Biochemist: The target is a MoaD/ThiS family protein from Bacillota.

Target sequence: MQVINTGNVPDKKLITVVLRSHINPSPNLEGFSIGKKMQVKLPYDMCLDEFLKTFFHENLNEIGLIAINGRMVNSRRTLSEGDFIDIFSRIAGG

Starting minibinder: SMEREERRMRQLFEVVRNAESEEQLEEVAEIFGNIYRVLVRALLRMLLEAERGGVPRAERERIVREVREKHERYSRLARRFARLARREYRKLQQ

This is the structural model for those sequences.
């Protein structure tokens, strides 16, 4: 379970999302494996672009498409409790 | 691995079914096509290795059967994807 802490924990709700990524996170996430689901705890109201910058910032250029709950989305979508974030690489193989 | 790439192809069916624009259809089709091309190349590589000197006949026959089976499976996935993508494209034109 990975949690992003803003330094003011008591008043902020956390949400839990499911991440499946075919791109490696940057920095590494404990328990992460390519193509396998893992739970991630995030601050309430985090947008997808903020999530990507936090967990994939060095590898943003590898992203081919992103689906949330099976539907392609743009980066301004706010993440919600239980969202299933599915990240596909633009490049196949290896 | 080829198994991981095949899973990625299967996971894209939900994404194409939910596509909401021609741009989204093109994006998901590109990702699917990249994966399919990589898998076909891997099958060709297996056949070439099976024909190299020193490979026992039984081993070569096993490899050819595996390639045939996988090729049939990947081809079927590609045809189903193409039919689905065409169907979604037509819905968007209505």
């Amino acid at each position: 379970m990975q949690v992003i802490n803003t330094g003011n924990v008591p008043d902020k709700k956390l949400i839990t999302v499911v991440l499946r990524s075919h791109i490696n996170p940057s920095p590494n996430l404990e328990g992460f494996s390519i193509g396998k689901k893992m739970q991630v705890k995030l601050p309430y109201d985090m947008c997808l672009d903020e999530f990507l910058k936090t967990f994939f910032h060095e590898n943003l250029n590898e992203i081919g498409l992103i689906a949330i709950n099976g539907r392609m989305v743009n980066s301004r979508r706010t993440l919600s409790e239980g969202d299933f974030i599915d990240i596909f690489s633009r490049i196949a193989g290896g | 691995s080829m198994e991981r790439e095949e899973r990625r192809m299967r996971q894209l069916f939900e994404v194409v079914r939910n596509a909401e624009s021609e741009e989204q259809l093109e994006e998901v089709a590109e990702i699917f096509g990249n994966i399919y091309r990589v898998l076909v190349r891997a099958l060709l590589r297996m056949l070439l290795e099976a024909e190299r000197g020193g490979v026992p006949r039984a081993e070569r026959e096993r490899i050819v059967r595996e390639v045939r089976e996988k090729h049939e499976r990947y081809s079927r996935l590609a045809r189903r994807f193409a039919r689905l993508a065409r169907r979604e494209y037509r819905k968007l034109q209505q």

All structures and outcomes here are computed predictions, untested by experiment. What does E5N+R8L do to the binder?

Structural biologist: It is predicted to destabilize the complex. On binder helix 1, Asn5 keeps Glu5's hydrogen bond to the backbone of target Gly93. Leu8 lies against target His22, as Arg8 does, and also reaches Phe88. These contacts don't explain the setback.

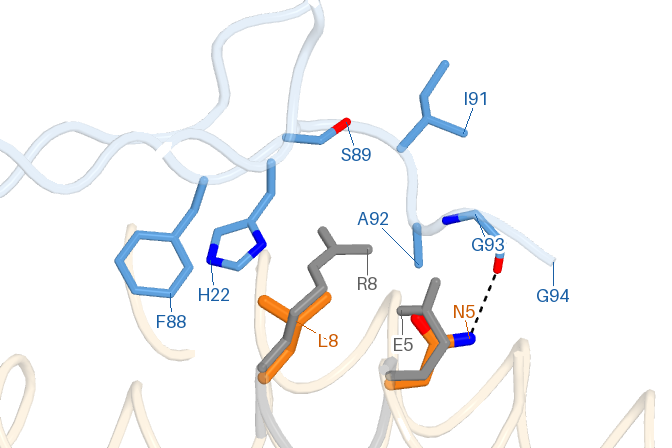
E5N+R8L near target His22, Phe88 and Gly93, with old side chains gray, new ones orange and target residues blue. Here and below, any dashes link polar atoms that lie close in one sampled model; a bond that most other predictions lack is treated as absent in the text.

Biochemist: And R8L+V28I?

Structural biologist: This variant is predicted to bind worse than the start. Leu8 again adds target Phe88, while position 28, on helix 2, trades target Leu65 for Met72. Binder Glu5, Asn34 and Ile35 lose contacts with the target's C-terminal tail, which may outweigh the added packing.

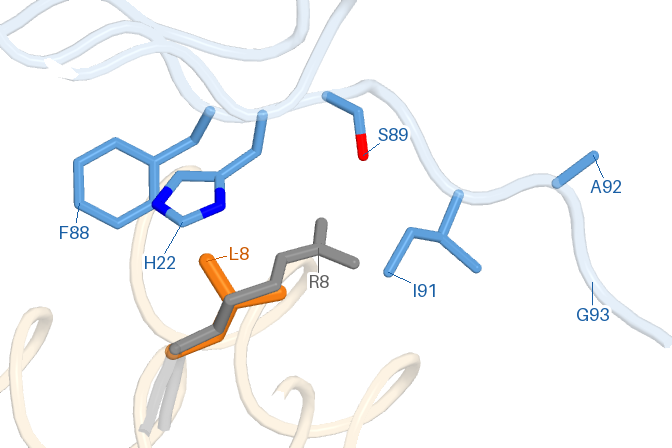
R8L beside target His22 and Phe88.

Biochemist: What about E14S+N34Y?

Structural biologist: That is expected to hurt badly. On helix 1, the short Ser14 only grazes target Gly70, where Glu14 rests. On helix 2, Tyr34 meets target Ile91 and Gly94 but gives up Asn34's hydrogen bond to the Arg90 backbone. Other tail contacts disappear too, perhaps displaced by the ring.

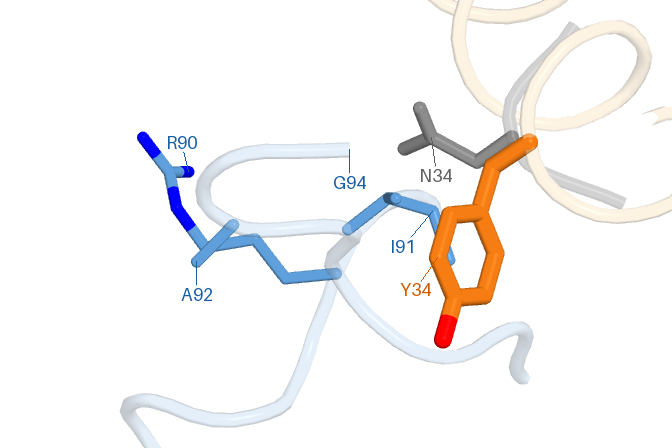
N34Y beside target Arg90, Ile91 and Gly94.

Biochemist: How does R4W+N18Y fare?

Structural biologist: It is predicted to bind far worse. In the starting helix 1, Arg4 lies against target Ile34, while Asn18 hydrogen-bonds to the target's Gly70 backbone and touches Arg71. The aromatic replacements may be too bulky, but the variant cannot be placed reliably.

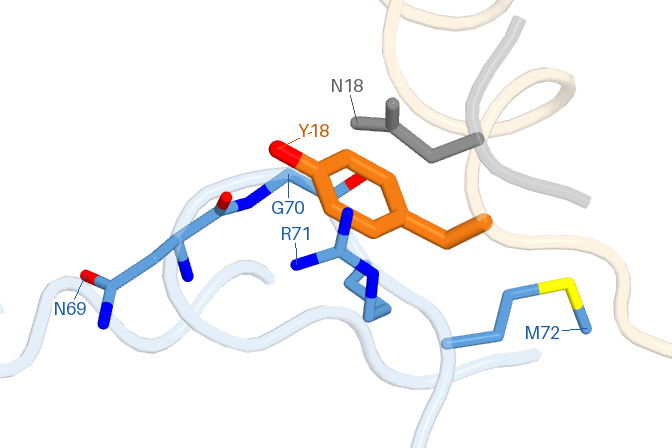
N18Y, overlaid on the earlier design's pose, near target Gly70 and Arg71.

Biochemist: And Q24I+I35K?

Structural biologist: The pair is predicted to be very harmful. On helix 2, it removes the polar Gln24 beside target Met72 and puts a charge where Ile35 meets target Ala92. Either could be costly, and the new contacts are uncertain.

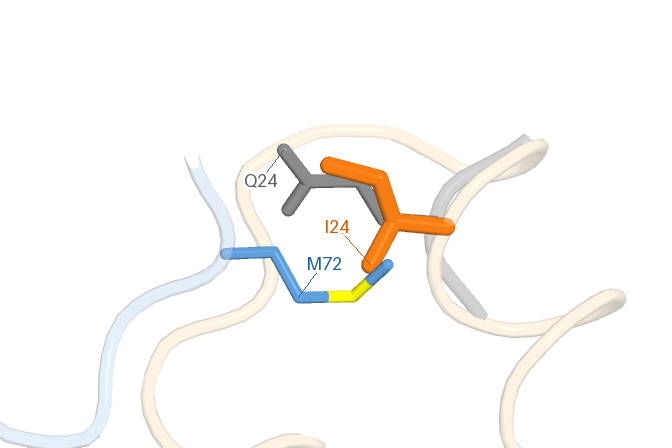
Q24I, overlaid on the earlier design's pose, beside target Met72.

Biochemist: What happens with N18W+Q24E?

Structural biologist: It is predicted to destabilize the complex greatly, and no dependable arrangement emerges. Binder Asn18 loses the amide that bonds to target Gly70, and position 24 becomes charged beside target Met72. Their effects can't be separated.

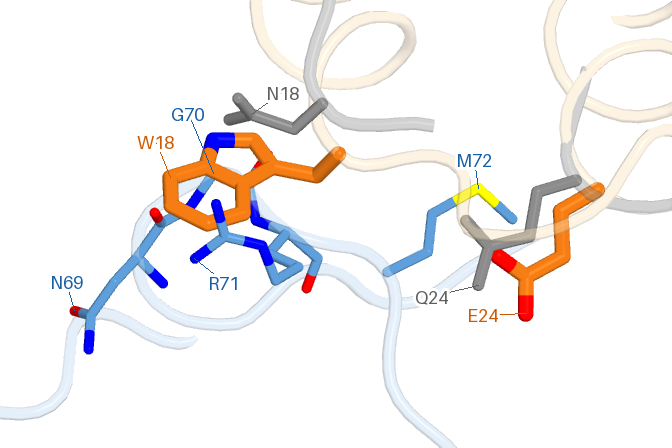
N18W+Q24E, overlaid on the earlier design's pose, near target Gly70, Arg71 and Met72.

Biochemist: What about R4E+E27Q?

Structural biologist: This is predicted to bind better, and it becomes the best design so far. Glu4 only brushes target His22, Ile34 and Gly35, while Gln27, on helix 2, keeps Glu27's contact with target Met72. Binder Glu5 and Ile35 lose tail contacts, so the gain has no obvious structural source. Altered charge may contribute.

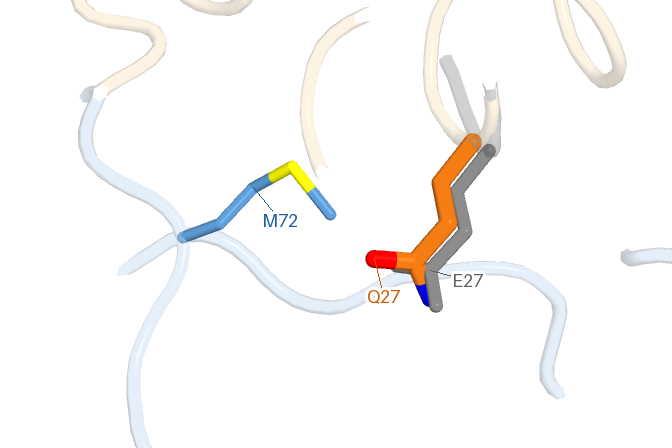
E27Q beside target Met72.

Biochemist: On that background, what does E4N+I31T do?

Structural biologist: It is expected to hurt. Asn4 loses even Glu4's light touch on the target. On helix 2, Ile31 covers target Gly64 and Leu65, whereas Thr31 meets Leu65 and Phe88. A smaller, polar side chain may suit that greasy patch poorly.

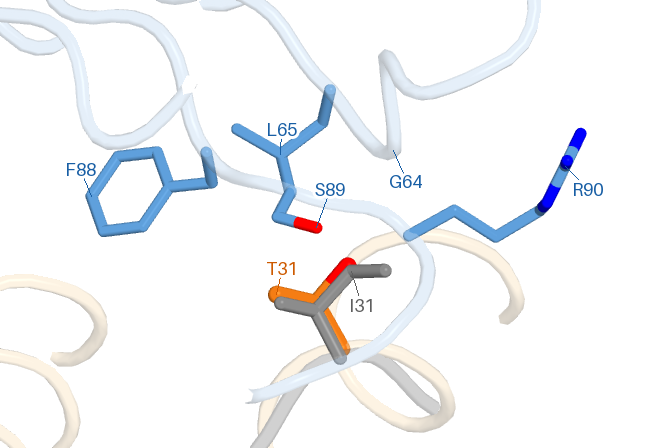
I31T among target Gly64, Leu65 and Phe88.

Biochemist: And E14D+Q24R?

Structural biologist: Predicted binding is far worse. The binder's side chain by target Gly70 shortens, and the one by Met72 becomes long and positive. With no trustworthy placement of the variant, the cause stays open.

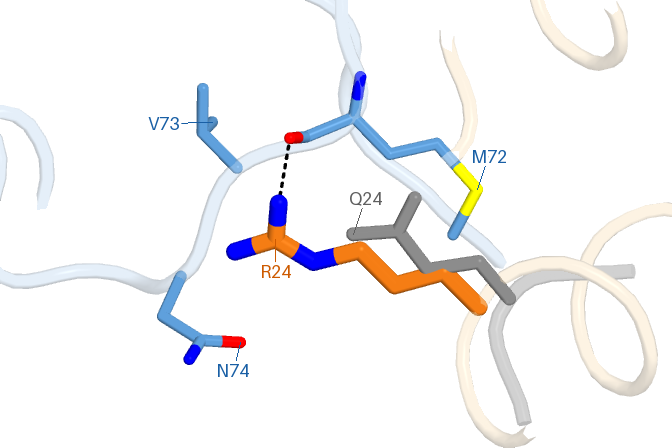
Q24R near target Met72, Val73 and Asn74.

Biochemist: How about Q11Y+I31D?

Structural biologist: It is predicted to be severely harmful, and its geometry is uncertain. On helix 1, Gln11 normally hydrogen-bonds to target His22 and lies against Arg20 and Phe88. Tyrosine might disturb that fit, while Asp31 would bring a charge against the target's hydrophobic Leu65.

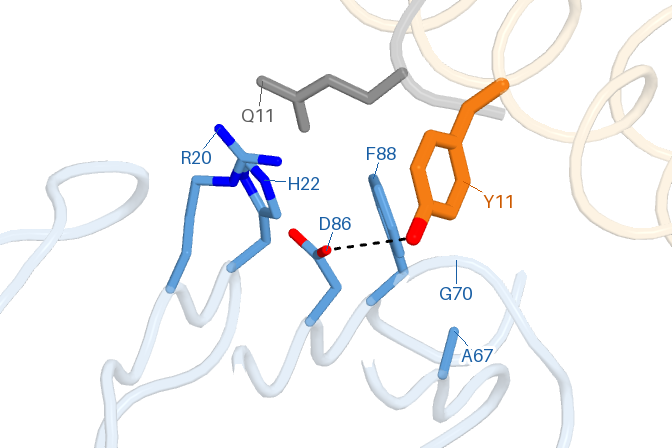
Q11Y near target Arg20, His22 and Phe88.

Biochemist: What does I31L+N34S do?

Structural biologist: It is expected to hurt a great deal. Leu31 keeps target Leu65 but exchanges Gly64 for Phe88 and Ile91, and binder Val28 comes off Leu65. Ser34 touches target Ile91 without bonding to the Arg90 backbone. Tyr34 also lacks that bond, suggesting it matters.

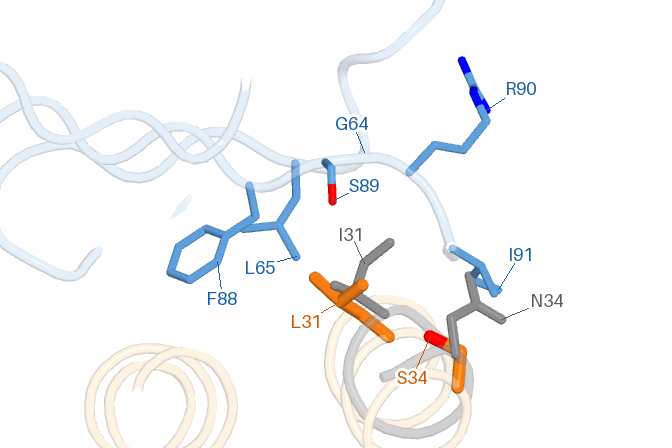
I31L+N34S near target Leu65, Phe88, Arg90 and Ile91.

Biochemist: And R8A+E14P?

Structural biologist: This pair is predicted to stabilize the complex, and joins R4E+E27Q in the best design so far. Ala8 still touches target His22, while Pro14 keeps only a glancing contact with target Gly70. Binder Arg7 now hydrogen-bonds to the target's Ile34 backbone and rests on Gly35, despite the like charge of nearby Lys36. A smaller residue 8 may let Arg7 settle, though neither substitution is tested alone.

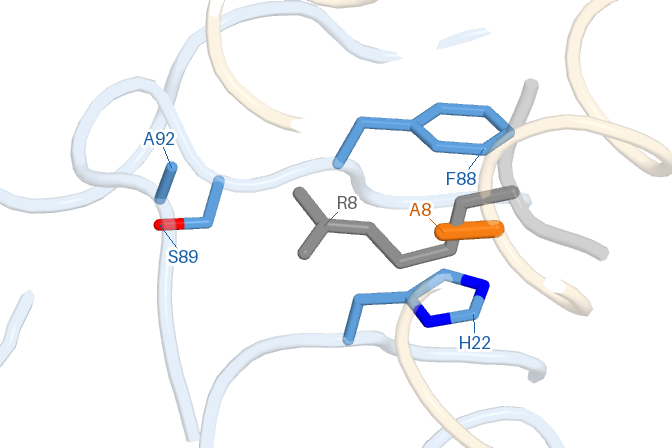
R8A beside target His22 and Phe88.

Biochemist: From there, what about Q11H+V38G?

Structural biologist: It is predicted to be harmless but no real help, so it isn't kept. His11 preserves the hydrogen bonds Gln11 now makes to target Arg20 and His22, and the Phe88 contact, though not the bond to Gly35. On helix 2, Gly38 gives up Val38's packing against target Ala92 and Gly93.

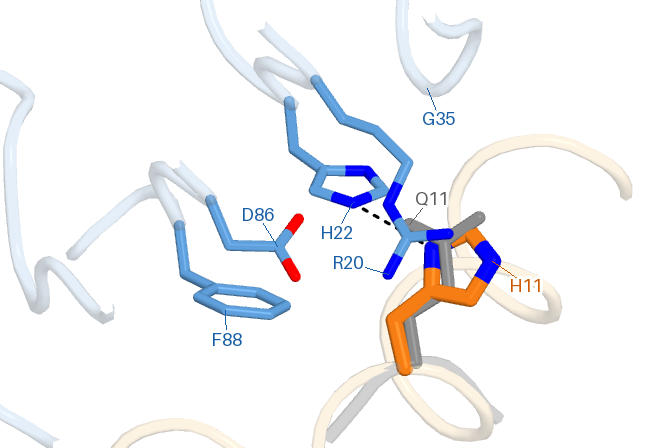
Q11H among target Arg20, His22 and Phe88.

Biochemist: How does E5V+Q24S fare?

Structural biologist: It is predicted to bind much worse. Glu5 bonds to the target's Gly93 backbone in the best design so far, which valine's side chain cannot do. Ser24 still touches target Met72. The lost bond may matter, but every variant replacing Gln24 also fares very poorly.

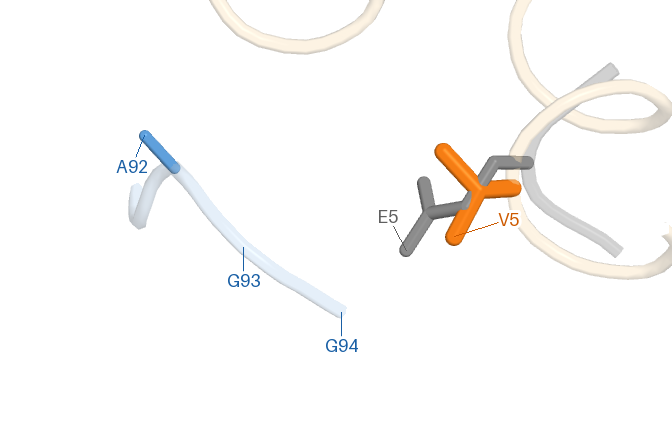
E5V near target Ala92, Gly93 and Gly94.

Biochemist: And A8R+Q27A?

Structural biologist: That is predicted to be harmful. Ala27 loses Gln27's contact with target Met72 and scarcely reaches Leu65. Arg8 keeps target His22, but binder Glu4 and Arg7 lose their hold around target Ile34 and Gly35. This fits the idea that alanine at 8 makes room for Arg7, without proving it.

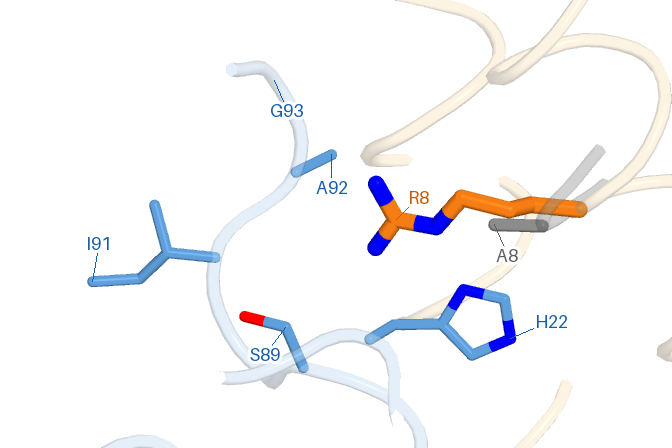
A8R near target His22 and Ala92.

Biochemist: What about Q11R+V38G?

Structural biologist: Predicted binding is about unchanged, and the variant isn't kept. Arg11 retains hydrogen bonds to target His22 and Gly35 and packing with Phe88, but sits near the positive Arg20. Gly38 only skims target Ala92, and binder Arg7 loses target Ile34 and Gly35, with little net effect.

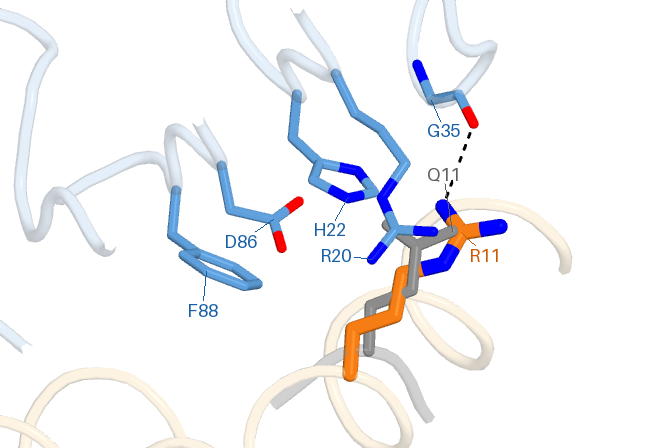
Q11R among target Arg20, His22, Gly35 and Phe88.

Biochemist: Which design is best overall?

Structural biologist: The one carrying R4E+R8A+E14P+E27Q, which is predicted to bind far better than the start and has a confidently modelled interface.

Final sequence: SMEEEERAMRQLFPVVRNAESEEQLEQVAEIFGNIYRVLVRALLRMLLEAERGGVPRAERERIVREVREKHERYSRLARRFARLARREYRKLQQ

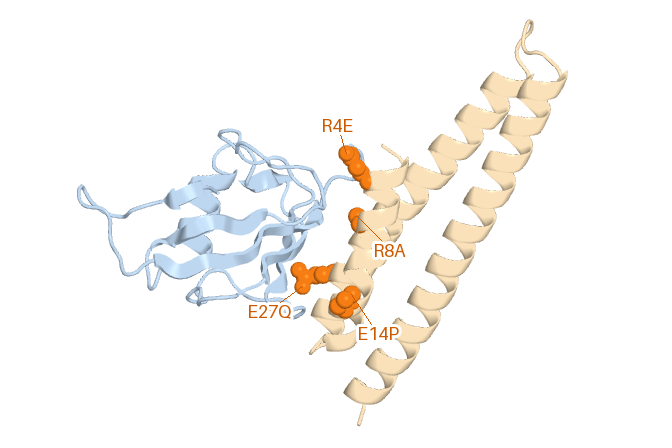
The final complex, with the target pale blue, the binder pale orange and side chains that differ from the start as orange spheres.

Biochemist: What does this target want from a binder?

Structural biologist: The substitutions come in pairs, so individual preferences are inferences. The predictions favor a hydrophobic center, with binder Leu12 on target Phe88, Val15 on Met72, and Val28 and Ile31 on Leu65. Around it, they favor polar side chains that hydrogen-bond to the target's backbone: binder Glu5 to Gly93, Arg7 to Ile34, Asn18 to Gly70 and Asn34 to Arg90. Binder Gln24 and Gln27 lie against target Met72, and binder Glu20 forms a salt bridge with target Arg71.

In the binder, they also favor Glu4 paired with Gln27, and a small Ala8 paired with Pro14. Position 11 accepts glutamine, histidine or arginine, all bonding to target His22, and Val38 appears dispensable alongside the latter two. The predictions argue against aromatics at 18 or 34, replacing Gln24, and making Ile31 polar or even reshaping it to leucine.